# Reading mutations in a minibinder against phosphoribosyl-ATP pyrophosphatase

The starting design was an 86-residue helical minibinder, modelled with its first two helices lying against a bacterial phosphoribosyl-ATP pyrophosphatase.

Target sequence: MKIMQFLDQLSKVIEDRRDNPREGSYTCYLFASGEDEILKKIGEEAVEVILAAKGQGHQRIVEEVSDLLYHVLVLLSLKRVNLDEIEEELRRRHGK

Starting design: NNDDDDDPDSAVEREIQRRQEAKAQTLEGQFISRAQDIRVGALSFIADVLANGGDNAVERIEAAIESAIDKLPAALADYLRQLRAQ

Folding the sequences together gives this model.
Amino acid sequence: MKIMQFLDQLSKVIEDRRDNPREGSYTCYLFASGEDEILKKIGEEAVEVILAAKGQGHQRIVEEVSDLLYHVLVLLSLKRVNLDEIEEELRRRHGK
Amino acid sequence: NNDDDDDPDSAVEREIQRRQEAKAQTLEGQFISRAQDIRVGALSFIADVLANGGDNAVERIEAAIESAIDKLPAALADYLRQLRAQ
């Protein structure tokens, strides 16, 4: 399965949590906490990725990159940036 | 409890939450969290000054950097001040 297809699916779930709050949802907690909390989480996971890469092993890298990516998708949802826009920008750079 | 555990749409966020809670219980995780509080605060202030700061923007940014350094453990703060003075 293509990674972009799954990330788009996951982004749709995140949008649903933004628009239809539910009790007990971590993602709803992030939206309720606001932009600075989401930005803080991105910074935290970026540091965790660095630490994983410097000596915690392959599987820990996978886990921490997944954590980082999830919080980036939450930020994109908060800012109404579609994942398609990210893909298009990277394709633009690739195609020059 | 069980309906959420079987929902694949919620499974990812539940695992993210469990991992966040585990990290919060460690000294390493708590240190990282505090460092990111300082970073977000400083960057948000810098962004505001650059958008609205007028003639004193650079001076206000330098003051914010010093304030952020003051929130660090003393040995690290002293080291960073030495680097800035060079």
């Amino acid at each position: 399965m293509k990674i972009m297809q799954f990330l788009d699916q996951l982004s749709k779930v995140i949008e649903d949590r933004r628009d239809n709050p539910r009790e007990g949802s971590y993602t709803c907690y992030l939206f309720a906490s606001g932009e600075d909390e989401i930005l803080k989480k991105i910074g935290e996971e970026a540091v965790e990725v660095i630490l994983a890469a410097k000596g915690q092993g392959h599987q820990r890298i996978v886990e921490e990159v997944s954590d980082l990516l999830y919080h980036v998708l939450v930020l994109l949802s908060l800012k109404r940036v579609n994942l398609d826009e990210i893909e298009e920008e990277l394709r633009r750079r690739h195609g020059k | 409890n069980n309906d959420d555990d079987d929902d694949p749409d919620s499974a990812v966020e539940r695992e993210i939450q469990r991992r966040q809670e585990a990290k919060a219980q460690t000294l390493e995780g708590q240190f990282i969290s505090r460092a990111q509080d300082i970073r977000v605060g400083a960057l948000s202030f810098i962004a505001d000054v650059l958008a609205n700061g007028g003639d004193n923007a650079v001076e206000r940014i330098e003051a914010a950097i010093e304030s952020a350094i003051d929130k660090l453990p003393a040995a690290l703060a002293d080291y960073l001040r030495q680097l800035r003075a060079q």

The binder's first helix ran from target Val13 and Arg17, past Tyr26, to an acidic patch formed by target Glu45, Glu63, Glu64 and Asp67. Its second helix crossed the target helix running from Asp36 to Leu51. All structures and binding effects here came from computation and an interface score, not from experiment. Mutations are always in the binder, and each mutant was built on, and compared with, the best design so far.

## p.Arg19Met/p.Asp37Met

Predicted affinity fell with p.Arg19Met/p.Asp37Met, and the complex could not be modelled reliably. Binder Arg19 had formed salt bridges with target Glu63, Glu64 and Asp67, and binder Asp37 with target Lys40. Neutral methionine cannot pair with a charge, so either loss could have been responsible.

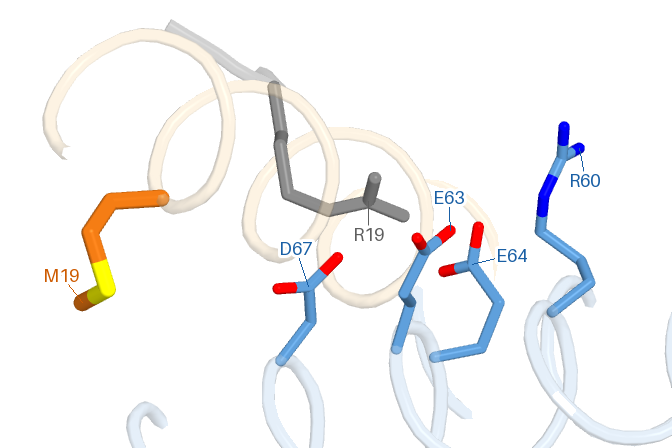
Mutation p.Arg19Met, overlaid on the earlier pose, with the old side chain gray, the new one orange, and target Arg60, Glu63, Glu64 and Asp67 blue. In every panel, a dashed line is a polar contact in that particular model; the description keeps to bonds found in a majority of the models.

## p.Glu28Gln

With p.Glu28Gln, predicted affinity was essentially unchanged. Binder Glu28 had sat near the like charge of target Glu48, whereas glutamine hydrogen-bonded to target Glu48 and Gln56 and still touched Leu51. That tidier chemistry brought no clear benefit, and the starting design was kept.

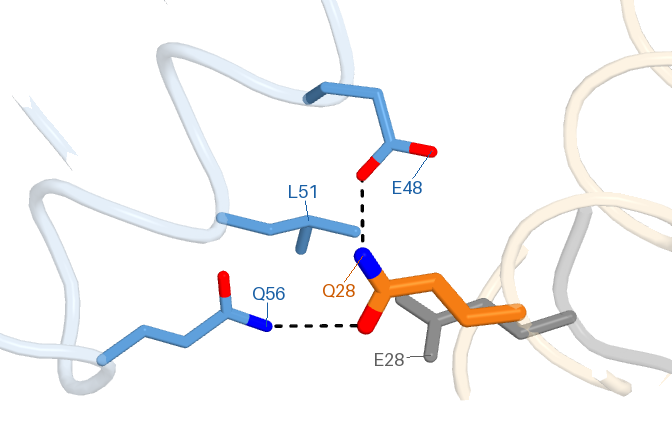
Mutation p.Glu28Gln with target Glu48, Leu51 and Gln56.

## p.Asp7Trp/p.Glu13Asp/p.Gln17Val/p.Ser44Arg

The p.Asp7Trp/p.Glu13Asp/p.Gln17Val/p.Ser44Arg mutant was inferior by the score, with no dependable binding geometry. Binder Glu13 had bridged to target Arg17 and hydrogen-bonded to Ser25 and Thr27, and the shorter aspartate may not have reached them. Binder Gln17 had rested on target Tyr26, while the other two positions were peripheral.

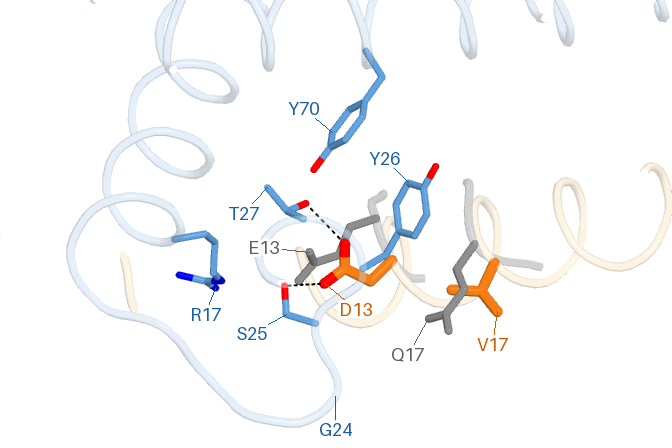
Mutations p.Glu13Asp/p.Gln17Val with target Arg17, Ser25, Tyr26 and Thr27.

## p.Ser10Asp/p.Glu13Gln/p.Gln17Leu/p.Lys23Tyr

The combination p.Ser10Asp/p.Glu13Gln/p.Gln17Leu/p.Lys23Tyr was predicted to destabilize the complex, and its placement was uncertain. It neutralized binder Glu13, the partner of target Arg17, and binder Lys23, the partner of target Glu45, Glu64 and Asp67. Those lost charges probably mattered, though the other mutations could have contributed.

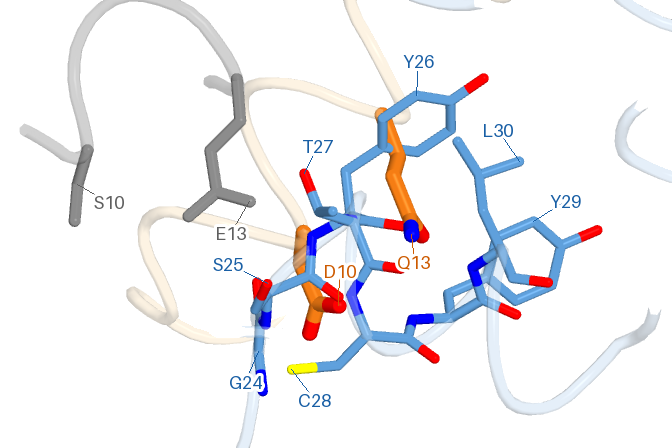
Mutations p.Glu13Gln/p.Ser10Asp, overlaid on the earlier pose, with target Ser25, Tyr26 and Thr27.

## p.Arg19Tyr/p.Ser33Arg

For p.Arg19Tyr/p.Ser33Arg, predicted affinity fell and no trustworthy arrangement emerged. Tyrosine at binder position 19 offered the acidic patch no positive charge. Binder Ser33 had hydrogen-bonded to target Lys40 and Glu44, where a long arginine might have been crowded or repelled by the lysine.

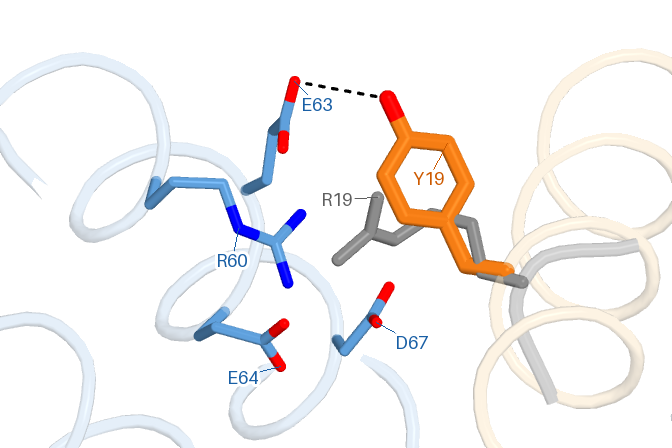
Mutation p.Arg19Tyr with target Arg60, Glu63, Glu64 and Asp67.

## p.Val12Pro/p.Glu13Asp/p.Arg19Lys/p.Lys23Leu

By the score, p.Val12Pro/p.Glu13Asp/p.Arg19Lys/p.Lys23Leu was inferior, and its docking was unresolved. Proline tends to break helices, and it replaced a binder valine that had touched target Leu10 and Tyr70. With binder Glu13 shortened and Lys23 neutralized too, the result said little about lysine as a stand-in for binder Arg19.

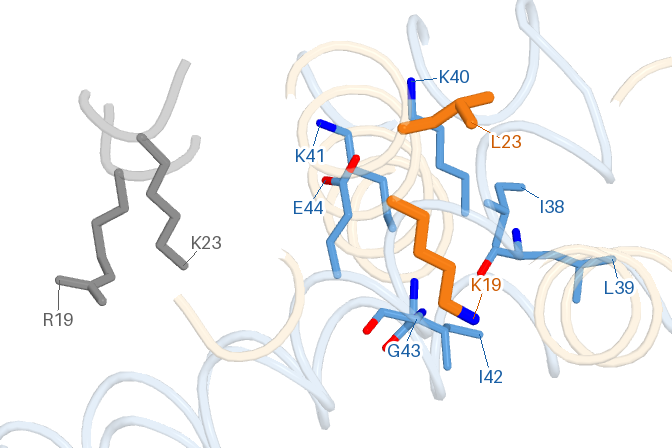
Mutations p.Arg19Lys/p.Lys23Leu, overlaid on the earlier pose, with target Lys40, Lys41 and Glu44.

## p.Gln36Asp

On its own, p.Gln36Asp lowered predicted affinity and left the binding mode in doubt. Binder Gln36 had lain across target Gly43 and Glu44. Aspartate probably covered less of the surface exposed at the glycine while bringing negative charge close to the glutamate.

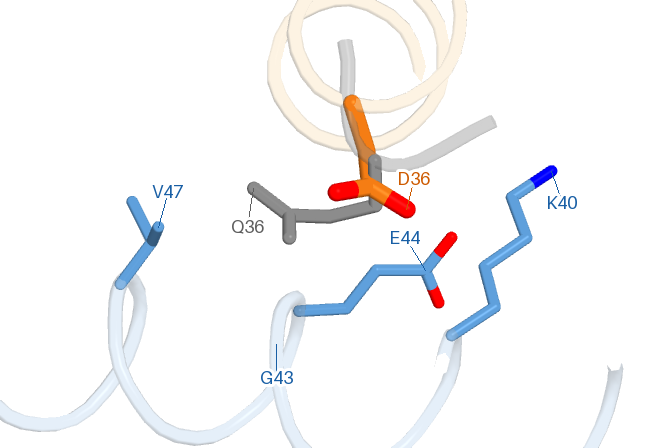
Mutation p.Gln36Asp with target Lys40, Gly43, Glu44 and Val47.

## p.Asp9Tyr/p.Gln36Met/p.Arg39Ile/p.Ala63Gly

Predicted affinity rose sharply with p.Asp9Tyr/p.Gln36Met/p.Arg39Ile/p.Ala63Gly, which became the best design so far. Binder Asp9 had touched only target Val13, but tyrosine also reached Phe6, Gln9 and Leu10. Binder Met36 kept target Gly43 and Glu44 and added Lys40, plausibly because a long, flexible, nonpolar chain suits that surface.

Binder Arg39 had only grazed target Gly43, and neither the new Ile39 nor Gly63 made a persistent contact. The gain could not be assigned to any one mutation.

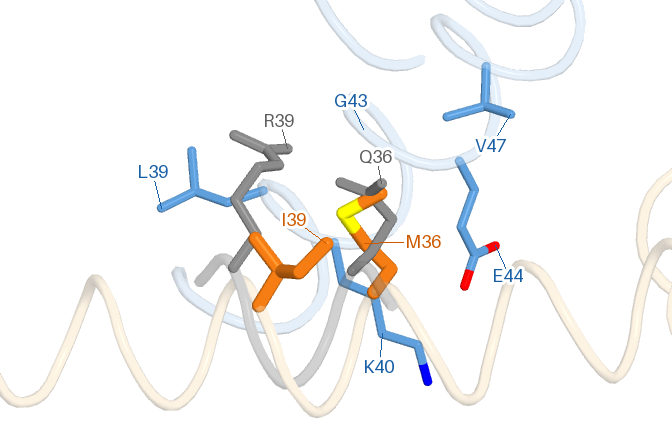
Mutations p.Gln36Met/p.Arg39Ile with target Leu39, Lys40, Gly43, Glu44 and Val47.

## p.Tyr9Gly/p.Gln17Leu/p.Ser44Asn/p.Ala75Leu

The p.Tyr9Gly/p.Gln17Leu/p.Ser44Asn/p.Ala75Leu mutant was about equal by the score and was not kept. Binder Leu17 still met target Tyr26, binder Asn44 retained a hydrogen bond to target Asp36, and binder Leu75 stayed off the interface. Glycine gave up nearly all of binder Tyr9's contacts, suggesting that the ring was dispensable, although a new salt bridge from binder Asp7 to target Arg22 may have compensated.

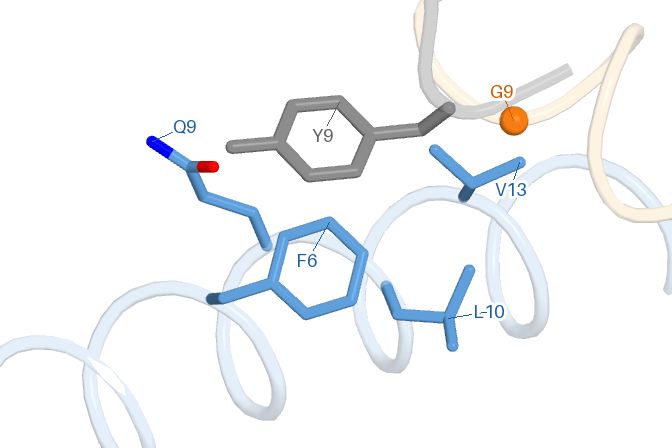
Mutation p.Tyr9Gly with target Phe6, Gln9, Leu10 and Val13.

## p.Ser33Met/p.Asp37Phe

Together, p.Ser33Met/p.Asp37Phe were predicted to destabilize the complex severely. Binder Met33 touched target Glu44 but lacked the serine's hydrogen bonds to it and to Lys40. Binder Phe37 lost the aspartate's salt bridge to target Lys40 and found no lasting replacement. This charged stretch appeared to favor small polar partners.

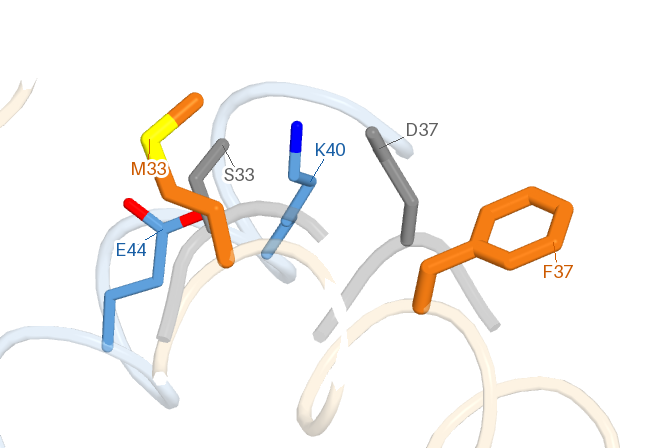
Mutations p.Ser33Met/p.Asp37Phe with target Lys40 and Glu44.

## p.Asp7Glu/p.Tyr9Phe/p.Gln17Glu/p.Ile32Thr

Predicted affinity declined with p.Asp7Glu/p.Tyr9Phe/p.Gln17Glu/p.Ile32Thr. Binder Glu7 remained marginal, and the other three residues kept their predecessors' partners, so the contacts offered no clear explanation. Binder Thr32 may have covered target Val47 less well than the larger, nonpolar isoleucine.

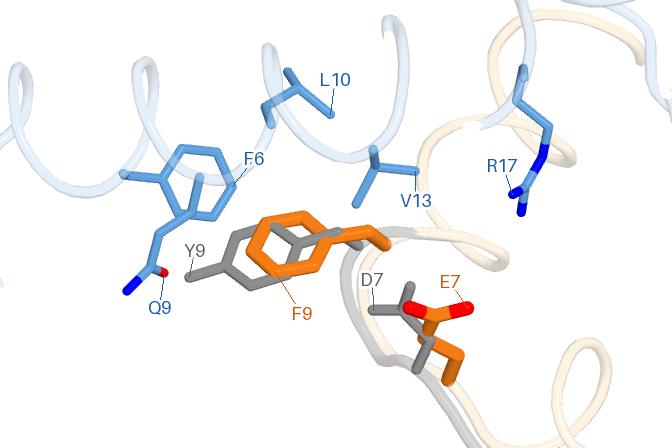
Mutations p.Tyr9Phe/p.Asp7Glu with target Phe6, Gln9, Leu10, Val13 and Arg17.

## p.Tyr9Met/p.Glu13Arg/p.Gln20Leu/p.Met36Glu

The p.Tyr9Met/p.Glu13Arg/p.Gln20Leu/p.Met36Glu mutant was far inferior by the score and yielded no credible complex. Binder position 13, previously paired with target Arg17, now shared its charge, and position 36, which had faced target Glu44, became acidic. Leucine also could not reproduce binder Gln20's hydrogen bonds to target Lys41 and Glu45. Any of these could have contributed.

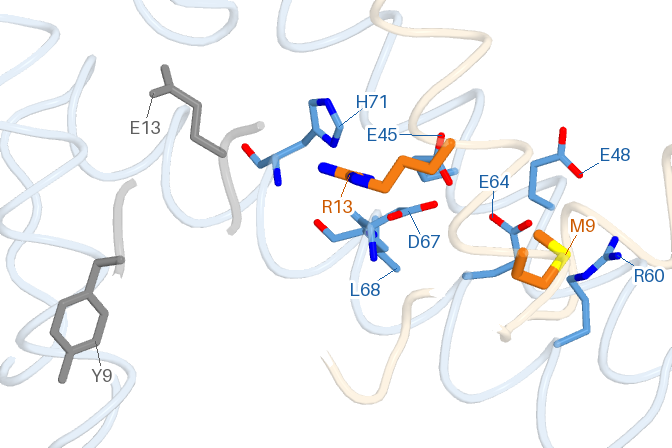
Mutations p.Glu13Arg/p.Tyr9Met, overlaid on the earlier pose, with target Glu45, Glu48, Glu64 and Asp67.

## p.Pro73Glu

The single mutation p.Pro73Glu was predicted to stabilize the complex and was carried forward. Neither residue, in the binder's third helix, made lasting contact with the target. Elsewhere, binder Glu13 gained contact with target Tyr26 and binder Lys23 with target Glu48, while other contacts faded. Removing a helical proline may have helped indirectly, but the contacts did not establish why.

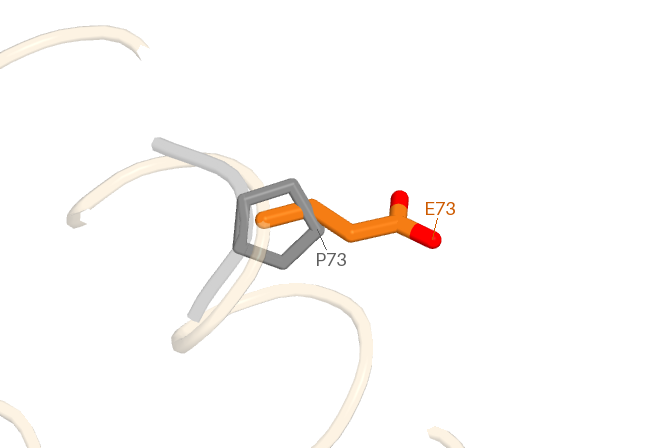
Mutation p.Pro73Glu, with no target residue near enough to draw.

## p.Gly54Leu

Predicted affinity held about level with p.Gly54Leu, which was not adopted. The position lay in a binder loop, and neither glycine nor leucine engaged the target, so the added nonpolar surface presumably had nothing there to cover.

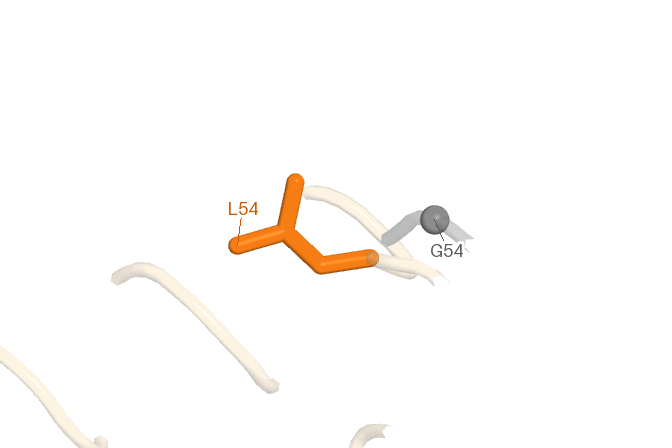
Mutation p.Gly54Leu, with no target residue within drawing range.

## p.Asp37Trp/p.Val40Trp

Predicted affinity fell steeply with p.Asp37Trp/p.Val40Trp. Binder Trp37 still touched target Lys40 but had no negative charge to offer it. Binder Trp40 stayed against target Asp36 and traded the valine's contact with Lys40 for Leu39. Two large rings may have fitted poorly over this charged surface.

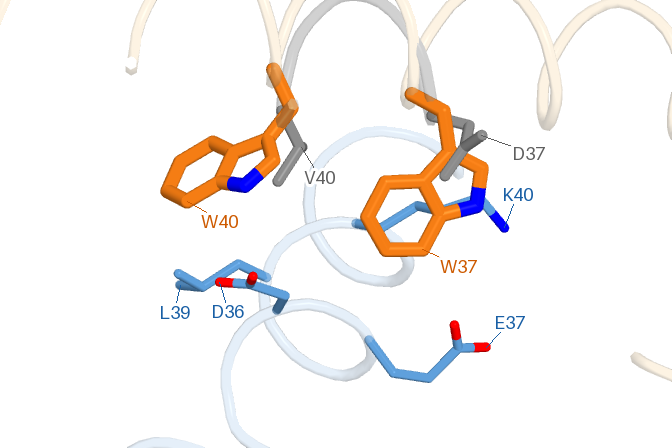
Mutations p.Val40Trp/p.Asp37Trp with target Asp36, Glu37, Leu39 and Lys40.

## p.Tyr9Met/p.Val12Ile/p.Glu28Gln/p.Met36Asp

The set p.Tyr9Met/p.Val12Ile/p.Glu28Gln/p.Met36Asp proved inferior by the score. Binder Met9 lost target Phe6 and Gln9, while binder Ile12 and Gln28 kept target Tyr70 and Leu51, respectively. Binder Asp36 lost target Lys40 and sat near the like charge of Glu44. It was the leading suspect, since aspartate there had already lowered predicted affinity alone.

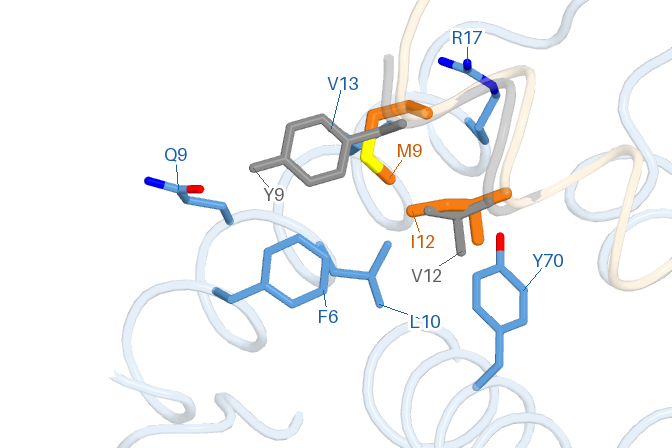
Mutations p.Tyr9Met/p.Val12Ile with target Phe6, Leu10, Val13 and Tyr70.

## p.Arg19Glu/p.Gln20Asn/p.Ser33Pro/p.Asp37Thr

Strong destabilization of the complex was predicted for p.Arg19Glu/p.Gln20Asn/p.Ser33Pro/p.Asp37Thr. Binder Glu19 paired with target Arg60 but faced like charges at Glu63 and Glu64, where arginine had made salt bridges. The shorter binder Asn20 no longer reached target Glu45. Binder Pro33 lost the serine's hydrogen bonds, and binder Thr37 only brushed target Lys40, so the cost was probably shared.

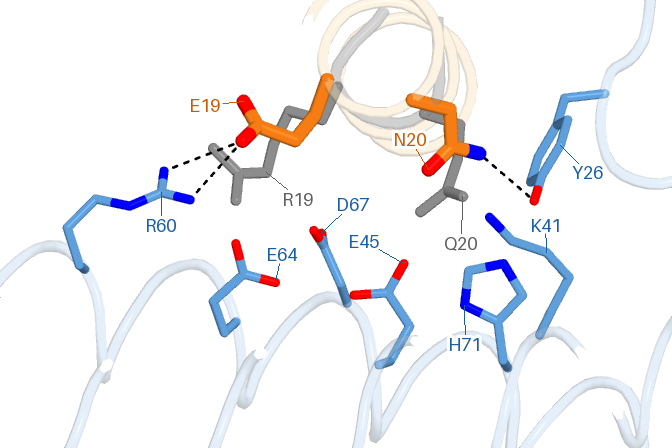
Mutations p.Arg19Glu/p.Gln20Asn with target Tyr26, Lys41, Glu45, Arg60, Glu64 and Asp67.

## p.Tyr9Glu/p.Glu28Ile

The p.Tyr9Glu/p.Glu28Ile mutant was superior by the score and became the best design so far. Binder Glu9 kept only target Val13 among the tyrosine's partners, and binder Ile28 made just a glancing contact with target Leu51. The like-charge pairing with target Glu48 disappeared, but removing it with glutamine had made little difference earlier, so the contacts left this gain largely unexplained.

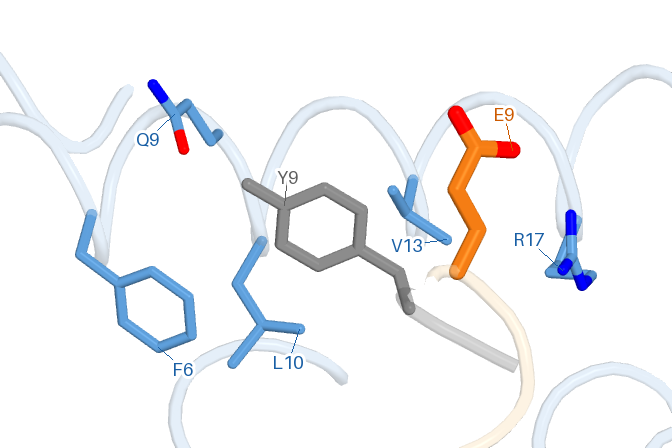
Mutation p.Tyr9Glu with target Phe6, Gln9, Leu10, Val13 and Arg17.

## p.Asn1Thr/p.Ser10Lys/p.Ile16Ala/p.Ile32Phe

With p.Asn1Thr/p.Ser10Lys/p.Ile16Ala/p.Ile32Phe, predicted affinity fell heavily. Binder Lys10 lost the serine's hydrogen bond to target Arg17 and brought a like charge toward it. Binder Ala16 lost target Asp67 and probably filled less space between Tyr26 and Tyr70. Binder Phe32 kept target Val47 but exchanged Glu44 for Leu51, while binder position 1 remained off the interface.

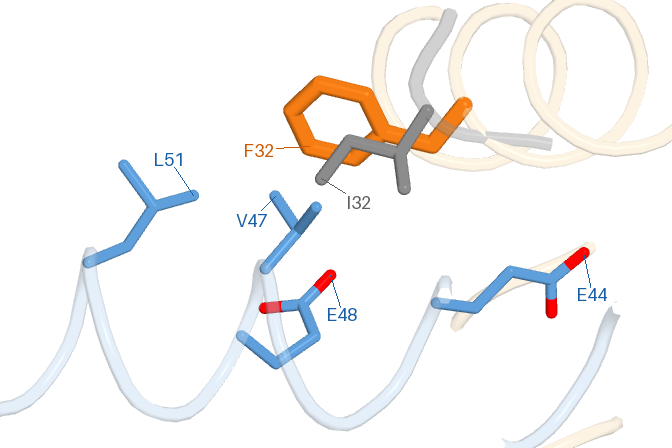
Mutation p.Ile32Phe with target Glu44, Val47, Glu48 and Leu51.

## The resulting design and what the target wants

The best design overall carried p.Asp9Glu/p.Glu28Ile/p.Gln36Met/p.Arg39Ile/p.Ala63Gly/p.Pro73Glu. It was far superior to the start by the score, and its interface was predicted with confidence.

Final design: NNDDDDDPESAVEREIQRRQEAKAQTLIGQFISRAMDIIVGALSFIADVLANGGDNAVERIEGAIESAIDKLEAALADYLRQLRAQ

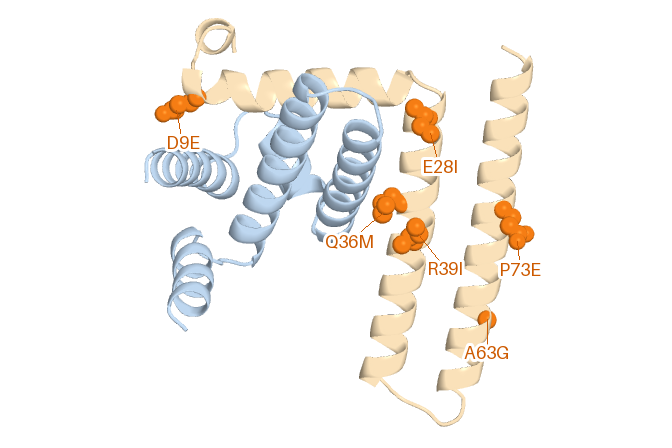
The final complex, with the target pale blue, the binder pale orange, and side chains that differ from the start as orange spheres.

On the binder's first helix, the predictions favored Arg19 and Lys23 against the target's acidic patch, Glu13 against target Arg17, Ser25 and Thr27, and Gln20 hydrogen-bonding to target Lys41 and Glu45. Nonpolar binder Val12 and Ile16 covered target Leu10, Tyr26 and Tyr70. These positions were changed only in combinations, so their individual importance remained an inference.

On the second helix, the predictions favored small polar Ser33 and Asp37 beside target Lys40, with uncharged Ile32, Met36 and Val40 along the same target helix. Binder position 9 accepted very different side chains, and glutamate in place of binder Pro73 helped without touching the target.

The clearest thing to avoid was aspartate at binder position 36, near target Glu44. Combinations that removed or reversed the charges at binder positions 13, 19 and 23, or put bulky residues at 33, 37 and 40, also lowered predicted affinity.